The target is a DUF4864 domain-containing protein from Roseobacteraceae.

Target sequence: MFKALITATVLGLAPLTALGNEMTDVISDQLQAFQRRDVGAAWEYASPMIQGQFVDPRSFAHIVEQGYGPIWNNATVRFGMNMVQDGRVIQTVIVTDQTGQTQGYEYDMIETDAGWKVNGVRPIDVADVAV

Starting antibody Fv, with each chain numbered sequentially: VH: DVQLQESGPSLVKPSQTLSLTCSVTGDSVRNLIVSWIRKFPGNRLEYMGYVFYDDQTFYNPSLKSRISITRDTSKNQYYLDLNSVTTEDTATYYCANGGPRYWGQGTLVTVSA VL: DIVLTQSPATLSVTPGNSVSLSCRASQSDDEYLHWYQQKSHESPRLLIKANSERVSGIPSRFSGSGSGTDFTLSINSVETEDFGMYFCQQFSSDPATFGGGTKLEIK

Predicted starting complex, target first:
């Protein structure tokens, strides 16, 4: 028996994640690439400006491992608010690492012809991530 | 592309602090990672450390007690401080982007009484 | 630290001949060994990245090969502008390290 799952009739109940789905999918996909140690995949989500700083994807991954350990060892992610600030799009997140410790981040995001890309990451206090 | 240029004294006395500046220009320099590398008179290269755009640093363990790498985002400048220098710190010092892709011109620093 | 041992320390060659420069890693460094050239009074220039990828603008006479612990930079038909220092470099493990260099000089 097929069920019309019903969503349709309830306007305004669409998950708010649908409004930012493309951008947060990029962040999630890059985090999953780090989980499986797929450095090439993680590299493809980095912006041209980030890529231009590194000789190759391994150099990029090494810097992530050294400076952004919770991202390198992420287990789950929870998205907070996003905002446009001085022409930049910022997505806040809470990353939980594989030991259960949490770290807040601001993801600096840009939209390119190839889709959304990660243009930088900055640590912030978890308490500053509005969810 | 990014352009990097080192500046600072060419002569430093033993036991003093060697202080160098890397000035960065070019395309977007937001979220830049800058490293310092030195070349000794025998052509040996040593990776000294790097600073992230959020001020996190990594230092070569061989230098850890003497090195400080900092930045001033309002000036797009990155600084190397190396304390308690000896004649063995005589080298050409380079700043570079990332790991490294773009290098500065280098500046020779001689440590001599 | 990963130690990179380059050999020979000096290589004398007549222009037009071909040479191979060796870099040996103290532990496996698959996929991401880099080669730099440094001519007199110049900054290092990246030639080959990730063992074998020639950087845009580098002449086709330069090539890289190898894996594991043994890596080679080859220069076919050396030209006079190729004389200078050659370094291998790894960034797979902190700290990043360079080889001791090979000086390519005219015979």
């Amino acid at each position: 028996m097929f069920k019309a799952l019903i969503t349709a009739t309830v306007l305004g109940l669409a998950p708010l994640t649908a409004l930012g789905n493309e951008m947060t999918d990029v962040i999630s996909d890059q985090l999953q690439a780090f989980q499986r140690r797929d450095v090439g995949a993680a590299w493809e989500y980095a912006s041209p400006m980030i890529q231009g700083q590194f000789v190759d994807p391994r150099s990029f991954a090494h810097i992530v491992e050294q400076g952004y350990g919770p991202i390198w060892n992420n287990a789950t992610v929870r998205f907070g608010m996003n905002m446009v600030q001085d022409g930049r799009v910022i997505q806040t997140v809470i990353v939980t690492d594989q030991t259960g410790q949490t770290q807040g981040y601001e993801y600096d995001m840009i939209e390119t012809d190839a889709g959304w890309k990660v243009n930088g990451v900055r640590p912030i206090d978890v308490a500053d991530v509005a969810v | 592309d990014v352009q990097l240029q080192e500046s600072g004294p060419s002569l430093v006395k033993p036991s003093q602090t060697l202080s160098l500046t890397c000035s960065v220009t070019g395309d977007s320099v937001r979220n830049l990672i800058v490293s310092w590398i030195r070349k000794f008179p025998g052509n040996r290269l040593e990776y000294m450390g790097y600073v992230f755009y959020d001020d996190q640093t990594f230092y070569n363990p061989s230098l850890k007690s003497r090195i400080s790498i900092t930045r001033d985002t309002s000036k797009n400048q990155y600084y190397l401080d190396l304390n308690s220098v000896t004649t063995e710190d005589t080298a050409t010092y380079y700043c570079a982007n990332g790991g490294p892709r773009y290098w500065g011109q280098g500046t020779l620093v001689t440590v001599s009484a | 630290d990963i130690v990179l041992t380059q050999s020979p320390a000096t290589l004398s060659v007549t222009p037009g001949n071909s040479v191979s420069l060796s870099c040996r890693a103290s532990q496996s460094d698959d996929e991401y060994l880099h080669w730099y050239q440094q001519k007199s009074h110049e900054s290092p220039r990246l030639l080959i990245k990730a063992n074998s990828e020639r950087v845009s603008g580098i002449p086709s006479r330069f090539s890289g090969s190898g894996s594991g612990t043994d890596f080679t930079l080859s220069i076919n038909s050396v030209e006079t502008e190729d004389f200078g220092m050659y370094f291998c470099q790894q960034f797979s493990s902190d700290p990043a390290t360079f080889g001791g260099g090979t000086k390519l000089e005219i015979k």

All structures here are computed, not measured, and each change in binding reflects how a structure prediction model rates that variant's interface.

## Trial 1: heavy I33Y

Heavy I33Y, in CDR-H1, scores below the parent, the starting design. The isoleucine hydrogen-bonds through its backbone to target Q53. Tyrosine could in principle keep that bond, but the variant cannot be docked with confidence, so its bulky ring may not fit. I33 stays.

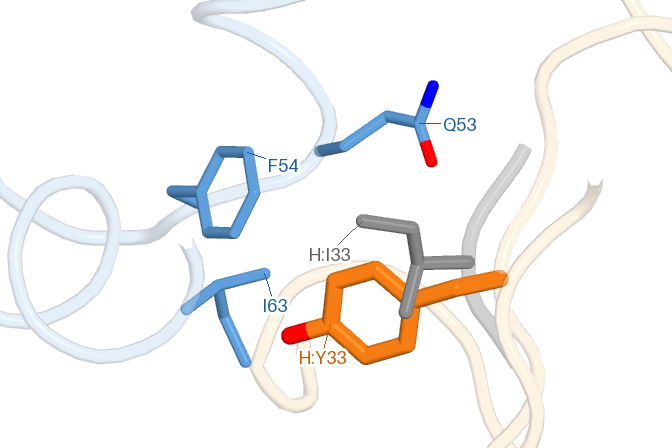
Heavy I33Y beside target Q53, F54 and I63, with the old side chain gray, the new one orange and target residues blue. Dashes in these pictures mark polar contacts in a single prediction; the text counts only contacts that most of the models share.

## Trial 2: heavy G98N

In CDR-H3, heavy G98N is predicted to be deleterious. The glycine only grazes target Q53, and asparagine yields no reliable binding geometry. The loop may need glycine's small size or flexibility, so the parent keeps it.

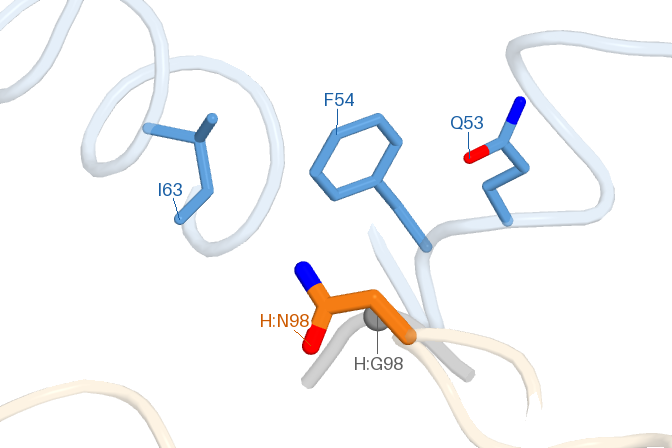
Heavy G98N near target Q53, F54 and I63.

## Trial 3: heavy I33Q

Heavy I33Q scores far below the parent and is dropped. Isoleucine's backbone bond to target Q53 again gives way to an uncertain complex. Taken with the tyrosine result, this suggests the position prefers a compact, nonpolar side chain.

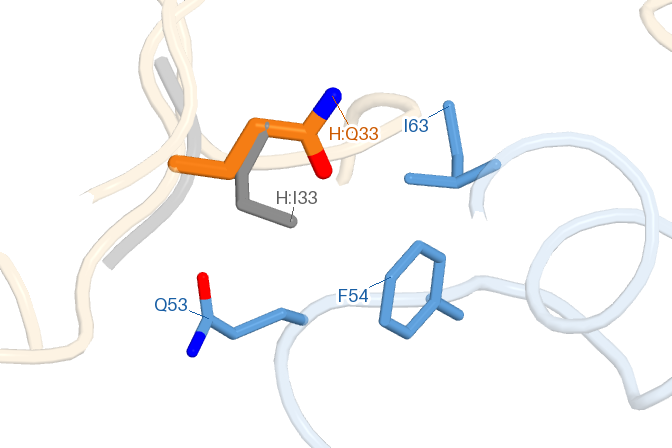
Heavy I33Q with target Q53, F54 and I63.

## Trial 4: light H34K

The CDR-L1 substitution light H34K is predicted to be strongly deleterious. Histidine rests against V55 and D56 in a target loop. Lysine might pair with the aspartate, but no dependable arrangement emerges, perhaps because a flexible, charged chain replaces a flat ring poorly beside valine. H34 remains.

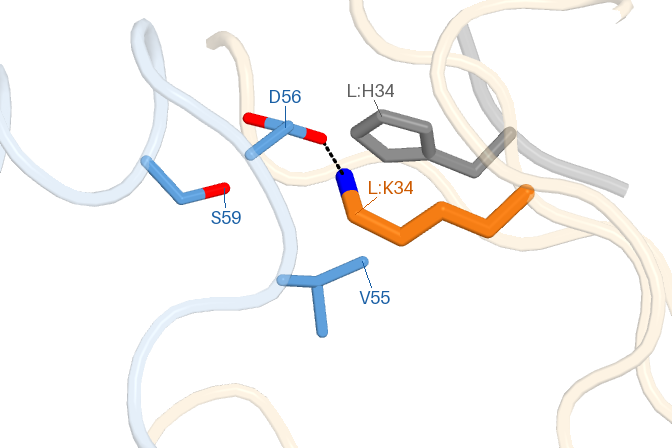
Light H34K beside target V55, D56 and S59.

## Trial 5: heavy R101T

Heavy R101T, in CDR-H3, is predicted to be neutral. Arginine brushes target G52 and V55, whereas threonine hydrogen-bonds to the G52 backbone and packs against target F54 and V55. Light D30 gains a backbone bond to target R58, but heavy N97 loses its bond to target Q53. These changes may offset each other, and the parent is unchanged.

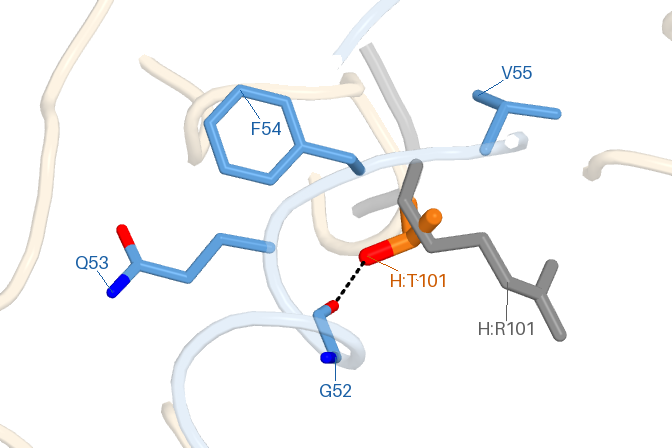
Heavy R101T alongside target G52, Q53, F54 and V55.

## Trial 6: heavy F52L and G99R

Together, heavy F52L in CDR-H2 and heavy G99R in CDR-H3 score above the parent. Leucine keeps phenylalanine's hydrophobic contact with target I63 and Y68 but gives up target G67. Where glycine skimmed target Q53 and V55, arginine makes a backbone-to-backbone bond with Q53 and leans on I63, presumably through its aliphatic stem.

Around target Y68, heavy D54 gains packing and heavy Y53 loses a hydrogen bond, while light F91 leaves target I63. Neither substitution can be credited alone, and both enter the new parent.

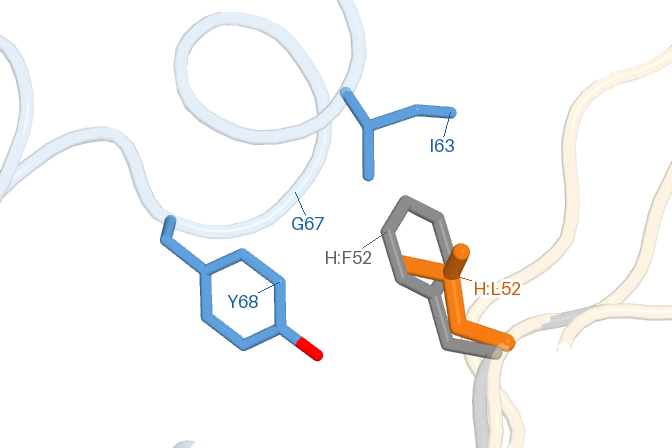
Heavy F52L with target I63, G67 and Y68.

## Trial 7: light F91S

Light F91S, in CDR-L3, scores about level with the parent. Phenylalanine packs against target S59, while the much smaller serine hardly reaches S59 or target V55. The ring apparently adds little on balance. The substitution is not adopted.

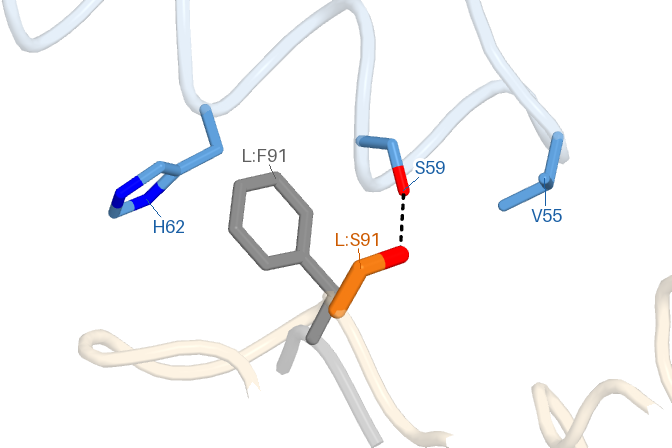
Light F91S near target V55, S59 and H62.

## Trial 8: heavy N31S and N97Y

Combining heavy N31S in CDR-H1 with heavy N97Y in CDR-H3 is predicted to be deleterious. Serine preserves the packing on target M49 and the backbone bond to target Q53, but loses asparagine's bond to the target N119 backbone. Tyrosine replaces a hydrogen bond to Q53 with packing. Either polar loss could be responsible, and both asparagines stay.

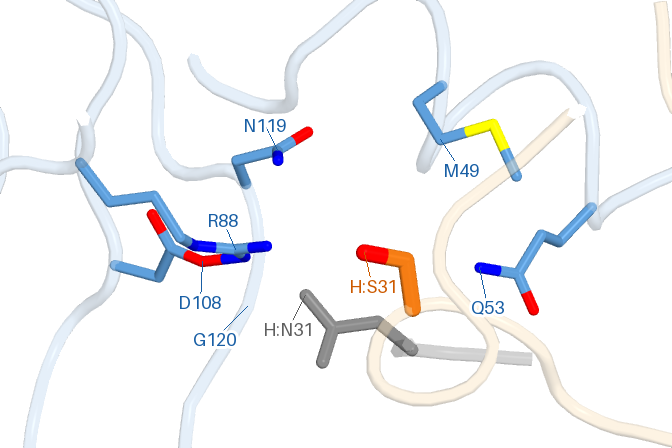
Heavy N31S among target M49, Q53, R88, D108, N119 and G120.

## Trial 9: heavy L32G

With heavy L32G, in CDR-H1, the design scores below the parent. Both residues make only glancing contact with target Q53, so the effect is probably indirect. Heavy S28 gains contact with target M49 and heavy D54 loses its bond to target Y68, hinting that leucine helps position the loops. It is retained.

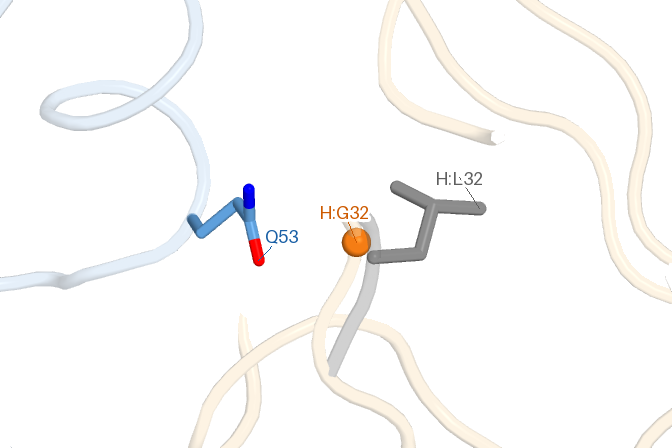
Heavy L32G next to target Q53.

## Trial 10: heavy D54E

Heavy D54E, in CDR-H2, is predicted to be deleterious. Aspartate hydrogen-bonds to target Y68 and packs against Y68 and target P123, whereas glutamate holds no consistent contact. Heavy Q56 also loses packing on target G67, although heavy S28 gains contact with target M49 and light D94 bonds to target Q66. With the charge unchanged, side-chain length seems to matter, and D54 stays.

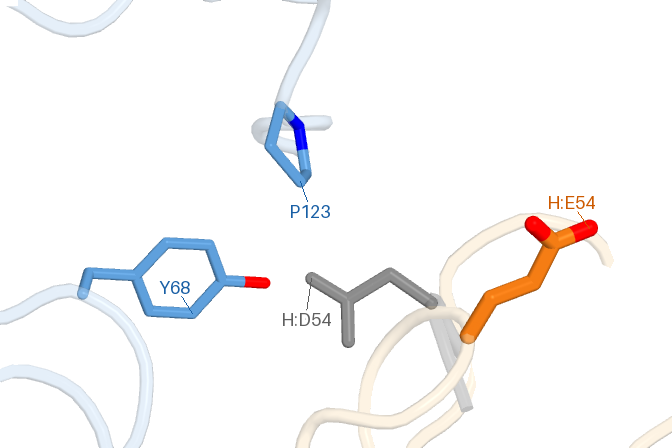
Heavy D54E beside target Y68 and P123.

## Trial 11: heavy L52I

Heavy L52I scores far below the parent. Leucine sits against target I63 and Y68, but its isomer leaves the complex poorly defined. Phenylalanine and leucine both dock here, so isoleucine's branch close to the backbone may be the obstacle. L52 is kept.

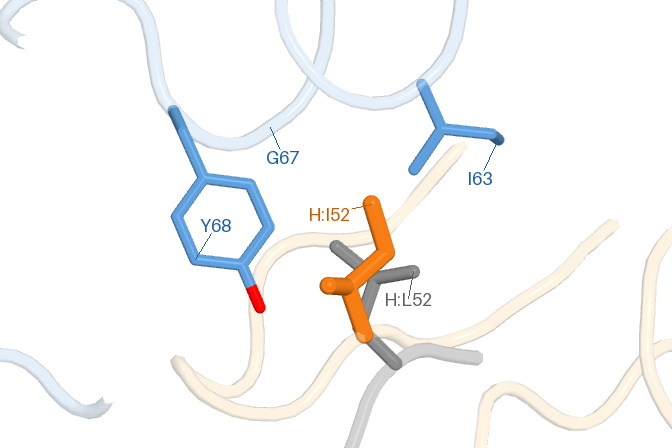
Heavy L52I with target I63, G67 and Y68.

## Trial 12: light F91L

Light F91L is predicted to be strongly beneficial. Leucine retains phenylalanine's contact with target S59 and adds target V55, while heavy R101 settles against target F54 and V55. A medium-sized aliphatic group plausibly fits the valine better than a rigid ring or a small serine. This variant becomes the parent.

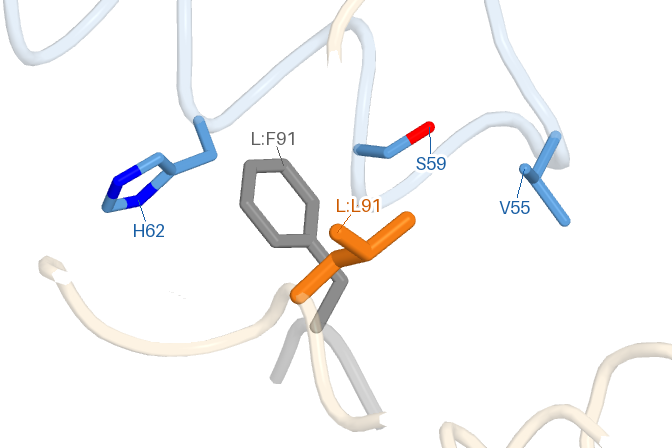
Light F91L near target V55, S59 and H62.

## Trial 13: light S92D

Next door in CDR-L3, light S92D scores above the parent. Serine lies at the fringe of target R58 and H62, while aspartate forms a salt bridge with R58 on the target helix. That charge pair likely outweighs the packing lost between heavy R101 and target F54 and between light L91 and target S59. D92 is carried forward.

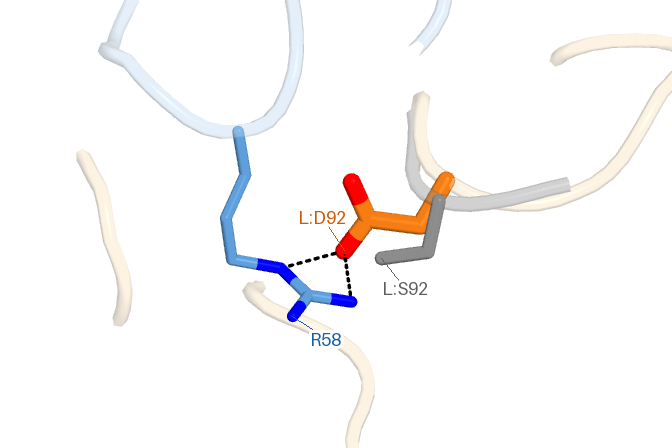
Light S92D beside target R58.

## Trial 14: light L91Y

Light L91Y is predicted to be deleterious. Tyrosine keeps leucine's contact with target V55, adds target S59 and hydrogen-bonds to target D56. These contacts do not explain the decline, though it echoes the earlier preference for leucine over an aromatic ring. L91 stays.

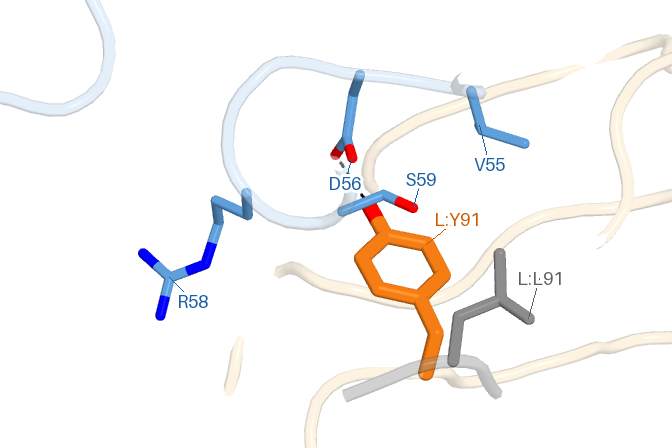
Light L91Y among target V55, D56, R58 and S59.

## The final design and the target's preferences

The best design carries heavy F52L and G99R with light F91L and S92D. It scores far above the start, and its interface is predicted with confidence.

Final sequence: VH: DVQLQESGPSLVKPSQTLSLTCSVTGDSVRNLIVSWIRKFPGNRLEYMGYVLYDDQTFYNPSLKSRISITRDTSKNQYYLDLNSVTTEDTATYYCANGRPRYWGQGTLVTVSA VL: DIVLTQSPATLSVTPGNSVSLSCRASQSDDEYLHWYQQKSHESPRLLIKANSERVSGIPSRFSGSGSGTDFTLSINSVETEDFGMYFCQQLDSDPATFGGGTKLEIK

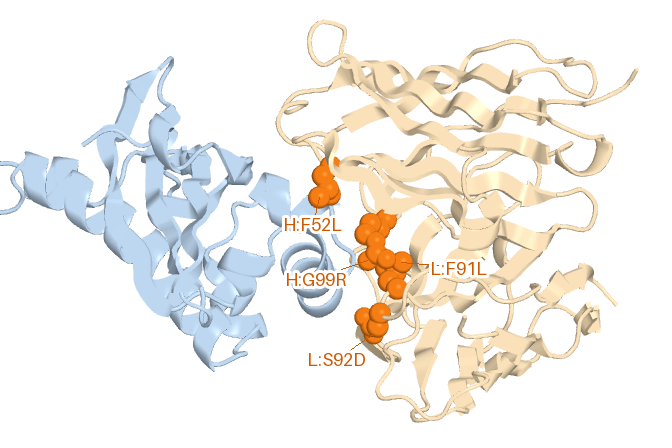
The whole final complex, with the target pale blue, the binder pale orange and side chains that differ from the start as orange spheres.

The predictions favor well-fitted nonpolar packing at two target patches. Target V55 suits leucine at light 91, supported by light H34, L46 and K49. Target I63 and Y68 accept leucine at heavy 52, tested together with arginine at heavy 99, which joins heavy Y50 against I63.

Around these patches, the predictions favor precisely placed polar groups: aspartate at light 92 for target R58, and aspartate at heavy 54 for target Y68. The modelled interface also retains heavy N31 and N97 bonding to target Q53, heavy R30 pairing with target D108, heavy Y53 along the target strand at V121, and light D94 bonding to target H62.

The predictions disfavor aromatic rings at light 91, lysine at light 34, isoleucine at heavy 52, glutamate at heavy 54, and tyrosine or glutamine at heavy 33. They also favor keeping heavy L32 and G98, which may shape their loops despite making little direct contact.